# Reshaping a minibinder against a Crp/Fnr family regulator

The starting design is a helical minibinder of 70 residues, set against a Crp/Fnr family transcriptional regulator from Sphingomonadales. All structures and outcomes here are computed, and none is measured.

Target sequence: MIKRLDSRSPLSEADKLALLSVQHSVRKVPAGAHLVRDGEPPEQCALLLSGYAYRYKITGEGARQIVSLHMAGEFVDLQNSFLQVSDHSVQTLTEADVAFVPMQAIREITLSNPSIARALWVDTLVDSSIFREWVVNVGRRDSRTRVAHILCEFSLRLEAAGLAKDHRYELPMTQEQLADAVGLTSVHVNRVLRQLGEEGLISRDRRSITIEDWQRLREAGDFNERYLHHDFVAAARN

Starting binder: GKTIPELQEEMVRALVRDDDDRAYELLLQILDLAERQGRPKEADRAISLFYLFYGGEYYDEFKPWLDRRR

Co-folded model of the target and the binder:
């Protein structure tokens, strides 16, 4: 969390110490558990220390749309520190270690430390930037491009979080969950993944993904990493 | 020698100064001392602070240790 915030909005030593002193409790949460339920007024903000979670909404007809992925170092519901009720649900994809921070503690530290308030705001702005890219992806890109794009995004985000290297990572979603993220069927996602593999762009072993040709997959996915607002470790590779 | 609270204070100072190698070295000293003194809660607290700062970067390294304690 602190290193992630500092990378985009500088924090002083005093700010970092204040964040390390914030009241929190850590719990191990099972896979499939809800951290946030749509319509509930949460009292605690969840920070992922390990594992993965996703945000989703359900249409009136019962279809699930996954609207974001979250990983270690990320708050999954920071907006609830200031909004009255959640407008979406958050569920763990894996077993996770989660730090629960009282919403009041978040509000208090933003009043006492303006640089922390700015860093948390920047974090939500980056989150918003990623949401916009996902809207473009599902709204205007074709099926092959959608899947290639999200594989590139996952690679860079996982590397920035220290969870992957050399464009190799465990896919944090099942094919069914990935389908709900890109607005396709599970069968269609599987077909696109096979096609990308046959083209030599990726290789797969169960949930493990290796991007064999970054430049070609990037082009196939219409991928420009600028919306991620990272320290440019991935940009320096090309 | 230094107490666990003293080592934890030094670790926090190393963390806030971005001295990753020193912070990690101090964490290992805390874990060793907590094991020898039978103080697993102090070890868990130190790891929690480390994870709060870095997140996933060190999780796989310390997961076996946490699983033995839980």
């Amino acid at each position: 969390m602190i290193k992630r915030l500092d990378s985009r909005s500088p924090l002083s030593e005093a700010d970092k110490l204040a964040l390390l002193s914030v009241q929190h409790s850590v719990r191990k949460v099972p896979a499939g558990a809800h951290l946030v339920r749509d319509g509930e007024p949460p009292e605690q903000c969840a920070l992922l220390l390990s594992g993965y979670a996703y945000r989703y909404k359900i249409t009136g007809e019962g279809a699930r749309q996954i609207v974001s992925l979250h990983m270690a170092g990320e708050f999954v519901d920071l907006q609830n520190s200031f909004l009255q009720v959640s407008d979406h649900s958050v569920q763990t994809l894996t077993e996770a270690d989660v730090a629960f921070v009282p919403m009041q503690a978040i509000r208090e530290i933003t009043l006492s430390n303006p640089s922390i308030a700015r860093a948390l705001w920047v974090d939500t702005l980056v989150d918003s930037s990623i949401f916009r890219e996902w809207v473009v992806n599902v709204g205007r890109r074709d099926s092959r491009t959608r899947v290639a794009h999200i594989l590139c995004e996952f690679s860079l985000r996982l590397e920035a979080a220290g969870l992957a290297k050399d464009h190799r990572y465990e896919l944090p979603m099942t094919q069914e969950q990935l389908a709900d993220a890109v607005g396709l069927t599970s069968v269609h996602v599987n077909r696109v993944l096979r096609q990308l593999g046959e083209e030599g762009l990726i290789s797969r072993d169960r949930r493990s993904i290796t991007i064999e040709d970054w430049q070609r997959l990037r082009e196939a996915g219409d991928f420009n990493e600028r919306y991620l607002h990272h320290d440019f470790v991935a940009a320096a590779r090309n | 020698g230094k107490t666990i609270p003293e080592l934890q204070e030094e670790m926090v100072r190393a963390l806030v100064r971005d001295d990753d190698d020193r912070a990690y070295e101090l964490l290992l000293q805390i874990l060793d001392l907590a094991e020898r003194q039978g103080r697993p809660k102090e070890a868990d607290r130190a790891i929690s602070l480390f994870y709060l700062f870095y997140g996933g970067e060190y999780y796989d390294e310390f997961k076996p240790w946490l699983d033995r304690r839980r």

The binder's helix 3 lies at the center of the interface. Its Leu52 and Phe53 form backbone hydrogen bonds with the target's N-terminal Met1, Ile2 and Lys3, and Phe53 also rests against Ile2, Lys3, Lys16 and Leu20. On one side, Val16 of binder helix 1 meets the target's Glu13, Lys16 and Leu17. On the other, helix 4 reaches target strands around Lys28, Ser50 and Asp97.

Each mutant is made from, and compared with, the best design so far, called the incumbent.

## The central helix and its flanks

Problem: What consequence does F53H have for binding to the target?

Solution: Essentially none is predicted, and the starting design remains the incumbent. Histidine gives up the phenylalanine's contacts with the target's Lys16 and Leu20 and its backbone bond to Ile2. It still lies against Ile2 and Lys3 and bonds to the Lys3 backbone, so a smaller, more polar ring seems adequate.

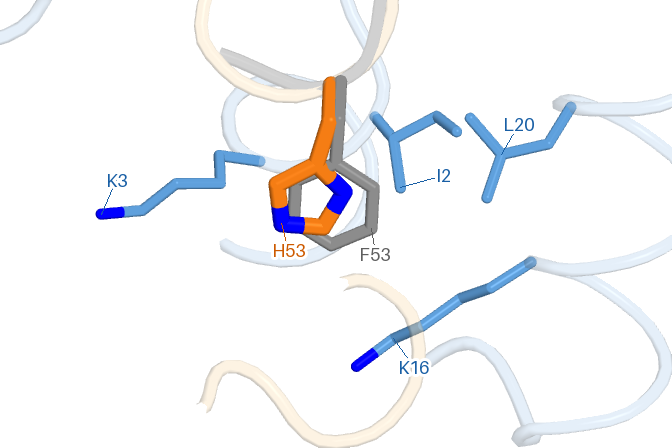
F53H beside target Ile2, Lys3, Lys16 and Leu20, with the old side chain gray, the new one orange and target residues blue. Throughout, dashed lines are the polar contacts of just the one model drawn; the discussion ignores those that don't recur across predictions.

Problem: Does binding survive V12P/V16L intact?

Solution: No, it is predicted to weaken greatly, and no reliable pose emerges. Val12 only grazes the target's Leu17 and Leu20, while Val16 sits snugly on the same target helix. Proline may disrupt binder helix 1, or leucine may crowd the contact; the pair cannot tell us which.

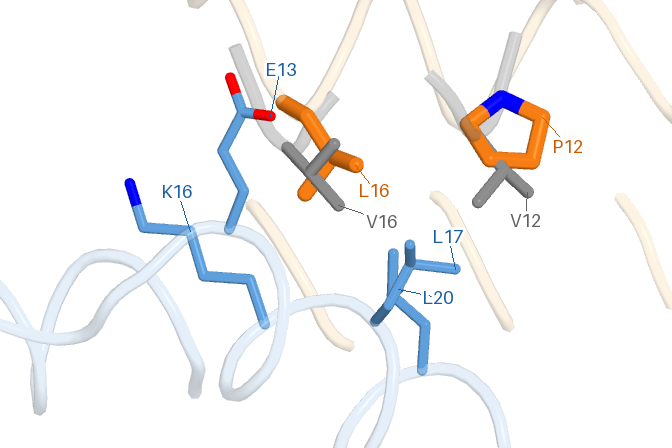
V12P/V16L with target Glu13, Lys16, Leu17 and Leu20.

Problem: What's the binding verdict on Y59Q?

Solution: Favorable: predicted binding is stronger, and this mutant becomes the incumbent. In helix 4, tyrosine leans on the target's Ser50 and hydrogen-bonds to Asp97. Glutamine keeps the Ser50 contact but bonds to the backbone of target Leu49, which its flexible amide may be better placed to reach.

The binder also resettles. Its Tyr54 and Gly56 gain backbone bonds to target Met1 and Ala161 respectively, and its Glu57 meets Gly162. Hydrogen bonds from binder Val16 to Lys16 and from Ser48 to His24 disappear.

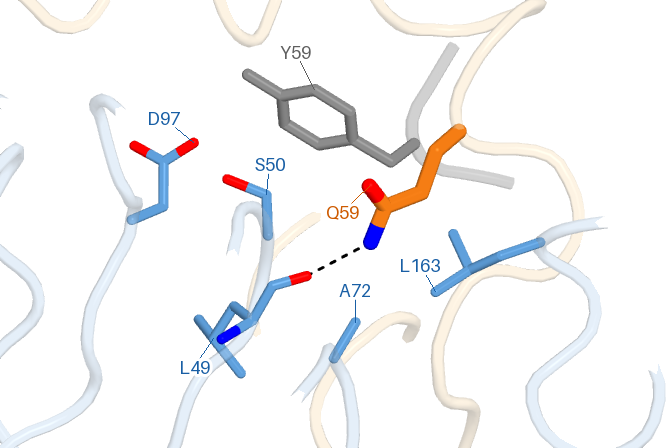
Y59Q with target Leu49, Ser50, Ala72, Asp97 and Leu163.

Problem: Tell me if G56W compromises binding.

Solution: Yes, severely, according to the prediction. Gly56, in the loop after helix 3, bonds to the backbone of target Ala161. Tryptophan loses that bond and merely brushes Ala72 and Leu163, while the binder's Tyr54 backbone bond and Glu57 contact also go. The loop probably needs glycine's small size or flexibility to approach so closely.

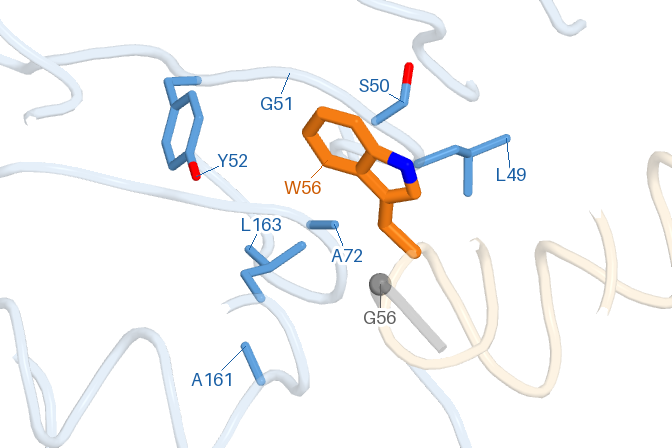
G56W among target Leu49, Ser50, Ala72, Ala161 and Leu163.

Problem: Is the V16F/E57Q mutant a weaker or stronger partner for the target?

Solution: Much weaker, the prediction suggests, with no dependable pose. Phenylalanine may be too large for valine's place against the target's Glu13, Lys16 and Leu17. But the loop residue touching target Gly162 loses its charge at the same time, so the cause stays open.

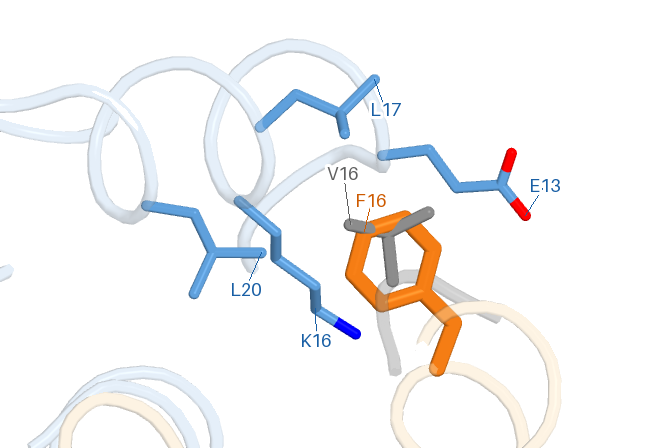
V16F with target Glu13, Lys16, Leu17 and Leu20.

## Along the target's N-terminal helices

Problem: True or false: F53D strengthens binding to the target.

Solution: False; predicted binding gets far weaker. Aspartate keeps its hold on target Lys3 and even adds a salt bridge there, but loses Ile2, Lys16 and Leu20. Since histidine does without the last two, the likelier costs are losing the Ile2 packing and bringing a negative charge into a partly nonpolar site.

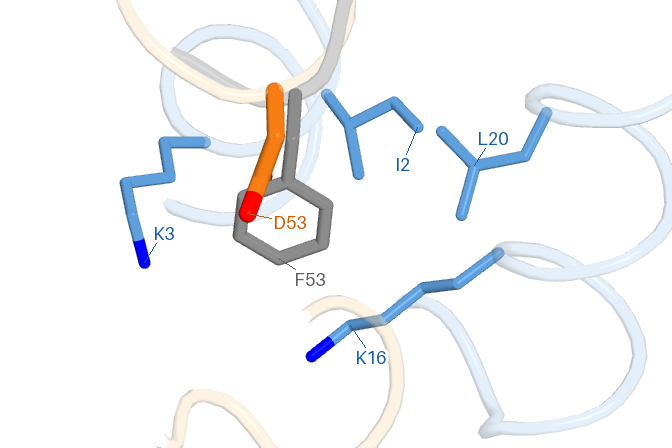
F53D with target Ile2, Lys3, Lys16 and Leu20.

Problem: What consequence does L49Y/F53G have for binding?

Solution: Predicted binding falls sharply, and the binder has no trustworthy placement. Binder Leu49, which only skims target Leu20, grows bulkier, while position 53 loses its side chain altogether. Glycine cannot cover target Ile2 and tends to loosen helices, although the tyrosine may contribute too.

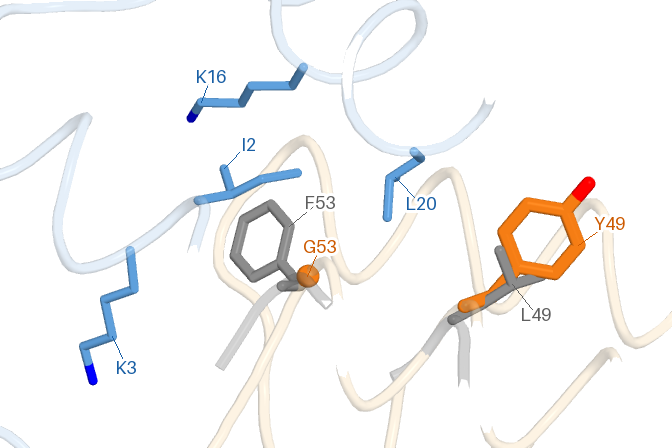
L49Y/F53G with target Ile2, Lys3, Lys16 and Leu20.

Problem: Does binding survive F53M/Q59D intact?

Solution: No, it weakens in the model. Methionine keeps the packing on target Ile2 and the backbone bond to Lys3, but no other contact of the ring. Aspartate, shorter than glutamine and lacking its hydrogen-bond donor, loses the bond to target Leu49 and drifts to the margin of Ser50. Either loss could matter.

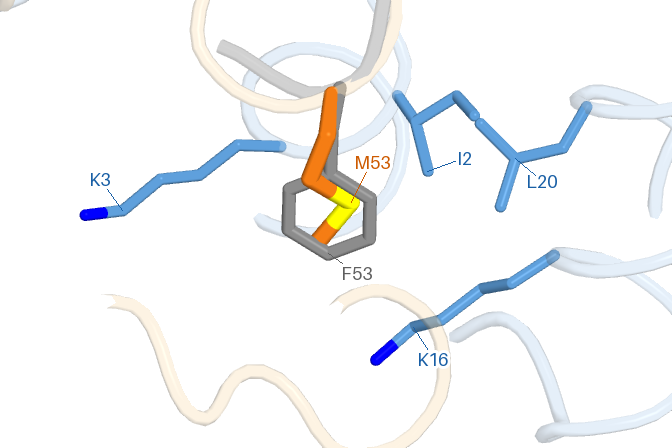
F53M with target Ile2, Lys3, Lys16 and Leu20.

Problem: What's the binding verdict on R17A/L52R?

Solution: Unfavorable: weaker binding is predicted. Alanine removes helix 1's salt bridge to target Glu13. Arginine at 52 preserves leucine's backbone bonds to target Met1 and Ile2 and its packing on His24, and adds hydrogen bonds to His24 and the Leu20 backbone. These gains may be outweighed by the lost bridge or by placing a charge among nonpolar residues.

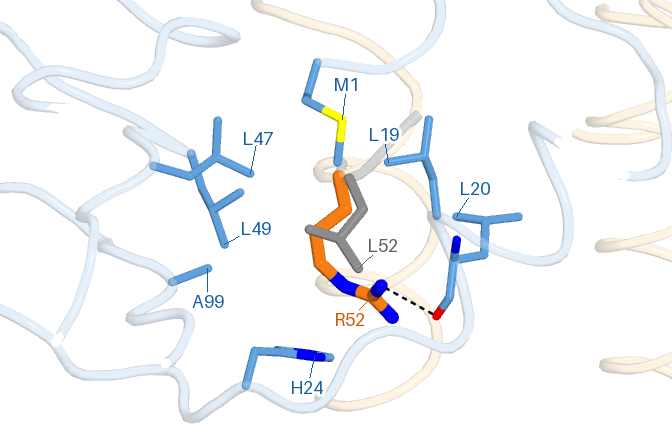
L52R with target Met1, Leu20, His24, Leu47 and Leu49.

Problem: Tell me if D18E compromises binding.

Solution: No, predicted binding is about the same, and the incumbent stays. In the loop after helix 1, either acid forms a salt bridge with target Lys16 while sitting near the like-charged Asp6. The extra length seems to matter little.

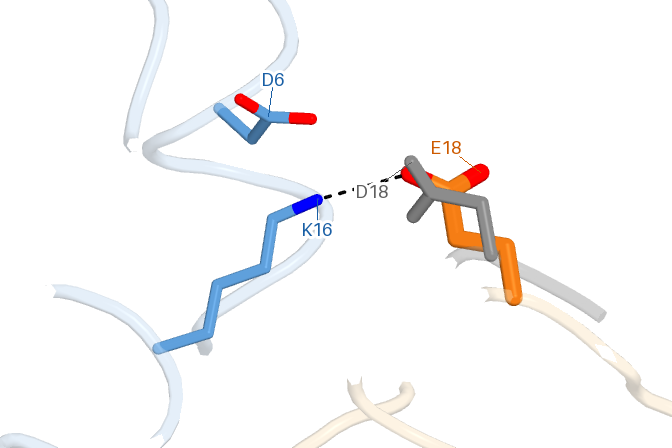
D18E with target Asp6 and Lys16.

Problem: Is the Y54I mutant a weaker or stronger partner for the target?

Solution: Far weaker, by prediction. Tyrosine lies against target Lys3 and bonds to the Met1 backbone. Isoleucine hardly reaches Lys3 and loses the bond, and the binder's Phe53 loses its own bond to Ile2. A broad ring probably supports the lysine's long chain better than a short, branched group does.

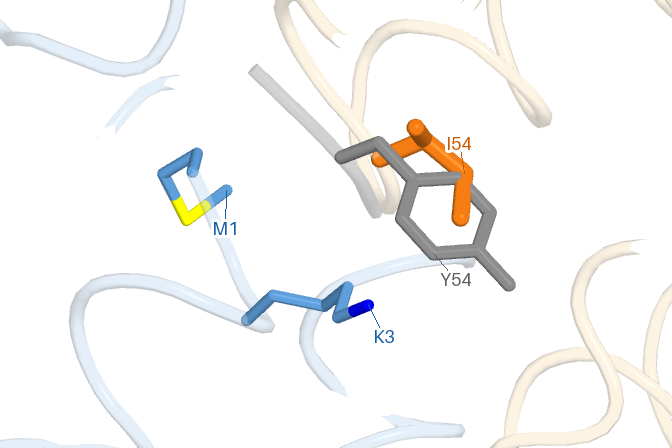
Y54I with target Met1 and Lys3.

Problem: True or false: L52N strengthens binding to the target.

Solution: False; predicted binding gets much weaker, without a credible pose. Leucine rests on target His24 while its backbone pairs with Met1 and Ile2. Asparagine is shorter, polar and less suited to a helix, so it may fail to hold that backbone in place.

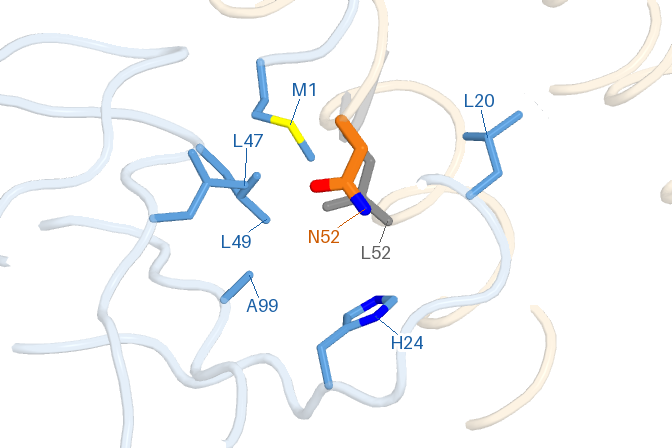
L52N with target Met1, Leu20, His24, Leu47 and Leu49.

Problem: What consequence does L52M/F53D have for binding?

Solution: A large loss is predicted. Methionine reproduces leucine's contacts with target Met1, Ile2 and His24, while aspartate again abandons Ile2, Lys16 and Leu20. F53D alone is already very costly, so it probably accounts for the result, and we learn little about methionine.

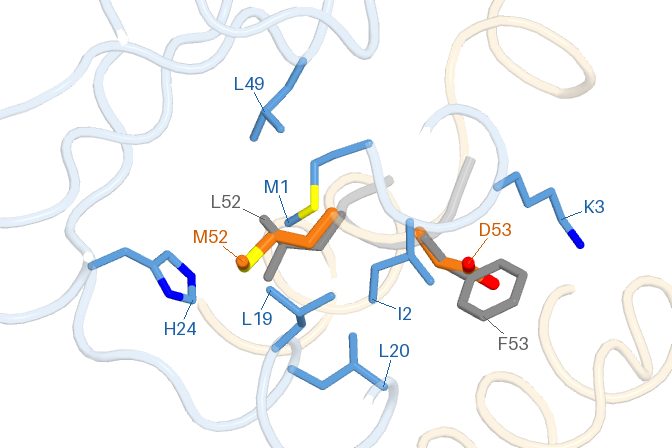
L52M/F53D with target Met1, Ile2, Lys3, Leu20 and His24.

## Across the target's strands and helices

Problem: Does binding survive L49I/R69M intact?

Solution: No, it is predicted to weaken. Isoleucine stays as marginal to target Leu20 as leucine is. Arg69, in helix 4, lightly touches the target's Val26, Lys28, Leu49 and Asp97, whereas methionine makes no lasting contact. Binder Leu66 also loses a backbone bond to Lys28. These small shifts do not clearly explain the decline.

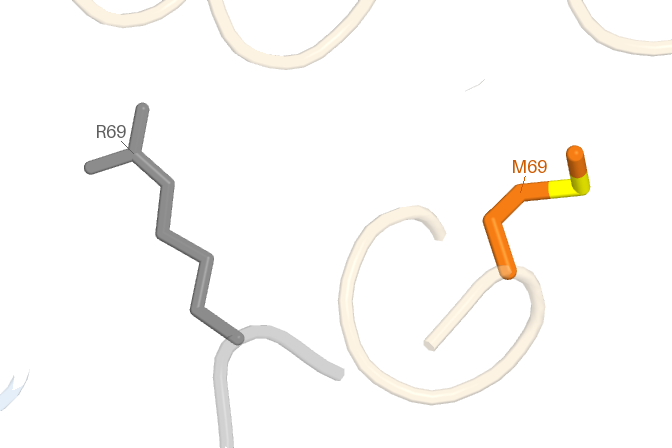
R69M, with the old binder laid onto the new pose and no target residue near enough to draw.

Problem: What's the binding verdict on Y54R?

Solution: Unfavorable: much weaker predicted binding. Arginine still lies against target Lys3, but sets one positive charge beside another and lacks tyrosine's backbone bond to Met1. The bonds from binder Gly56 and Gln59 vanish as well. Taken with Y54I, this suggests that the site wants both reach and neutrality, as tyrosine provides.

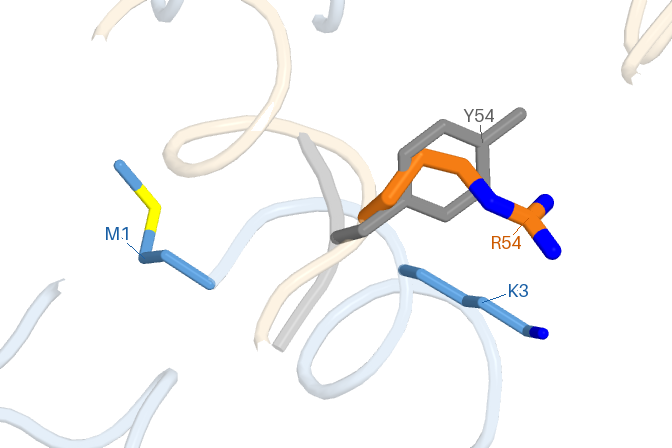
Y54R with target Met1 and Lys3.

Problem: Tell me if V16E/R17Y compromises binding.

Solution: Yes, predicted binding is badly compromised. Glutamate loses valine's contacts with target Lys16 and Leu17 and touches only Glu13, another acid. Tyrosine reaches Glu13 too, but cannot replace arginine's salt bridge. Together they probably cost both nonpolar fit and charge complementarity.

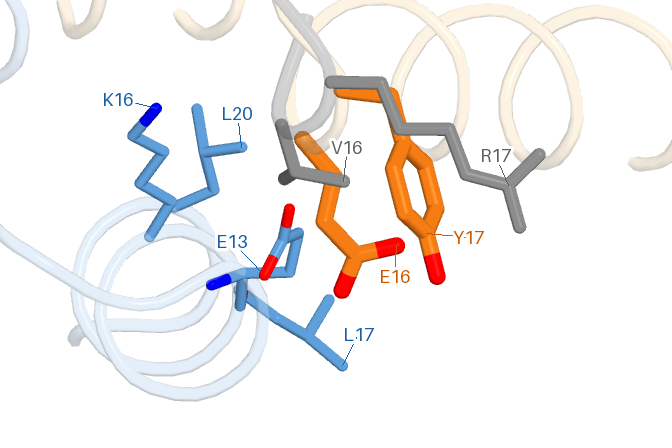
V16E/R17Y with target Glu13, Lys16, Leu17 and Leu20.

Problem: Is the S48H/F53H mutant a weaker or stronger partner for the target?

Solution: Stronger, the model indicates, and it becomes the incumbent. Ser48 in helix 3 scarcely reaches target Val26, whereas histidine packs against Val26, Leu49 and Asp97 and hydrogen-bonds to Asp97. His53 holds target Ile2 and Lys3 as it did before.

Binder Val12 and Leu15 now close on target Leu20, and Leu52 shifts from His24 to Met1. The Tyr54 backbone bond and the Glu57 contact are lost. F53H alone made little difference in the starting design, so His48 is the likelier source of the gain, though it is never tested alone.

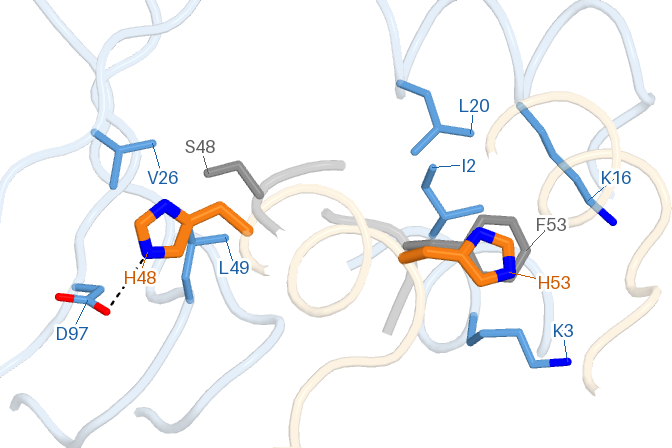
S48H/F53H with target Ile2, Lys3, Val26, Leu49 and Asp97.

## What the target wants from a binder

The best design carries S48H/F53H/Y59Q. It is predicted to bind far better than the starting design, with a confidently modelled interface.

Final binder: GKTIPELQEEMVRALVRDDDDRAYELLLQILDLAERQGRPKEADRAIHLFYLHYGGEYQDEFKPWLDRRR

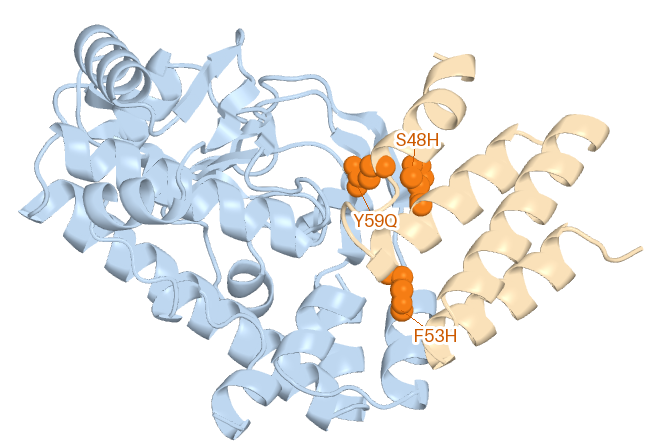
The final complex, with the target pale blue, the binder pale orange and the side chains that differ from the start as orange spheres.

The predictions favor a binder whose helix 3 holds the target's N-terminus through backbone bonds and close packing. That means leucine at 52, a phenylalanine or histidine ring at 53 against target Ile2 and Lys3, and tyrosine at 54 alongside Lys3.

Toward the target's strands, they favor uncharged side chains that both pack and hydrogen-bond: glutamine at 59 for the Leu49 backbone and, probably, histidine at 48 for Asp97. Glycine at 56 appears to let the loop reach target Ala161. Binder position 18 accepts either acid opposite target Lys16. Val16 and Arg17 are prudent to keep, although the evidence comes only from paired changes.

The predictions argue against asparagine at 52, aspartate at 53, isoleucine or arginine at 54, and tryptophan at 56. An added salt bridge or hydrogen bond does not guarantee better predicted binding, especially when it comes at the expense of packing.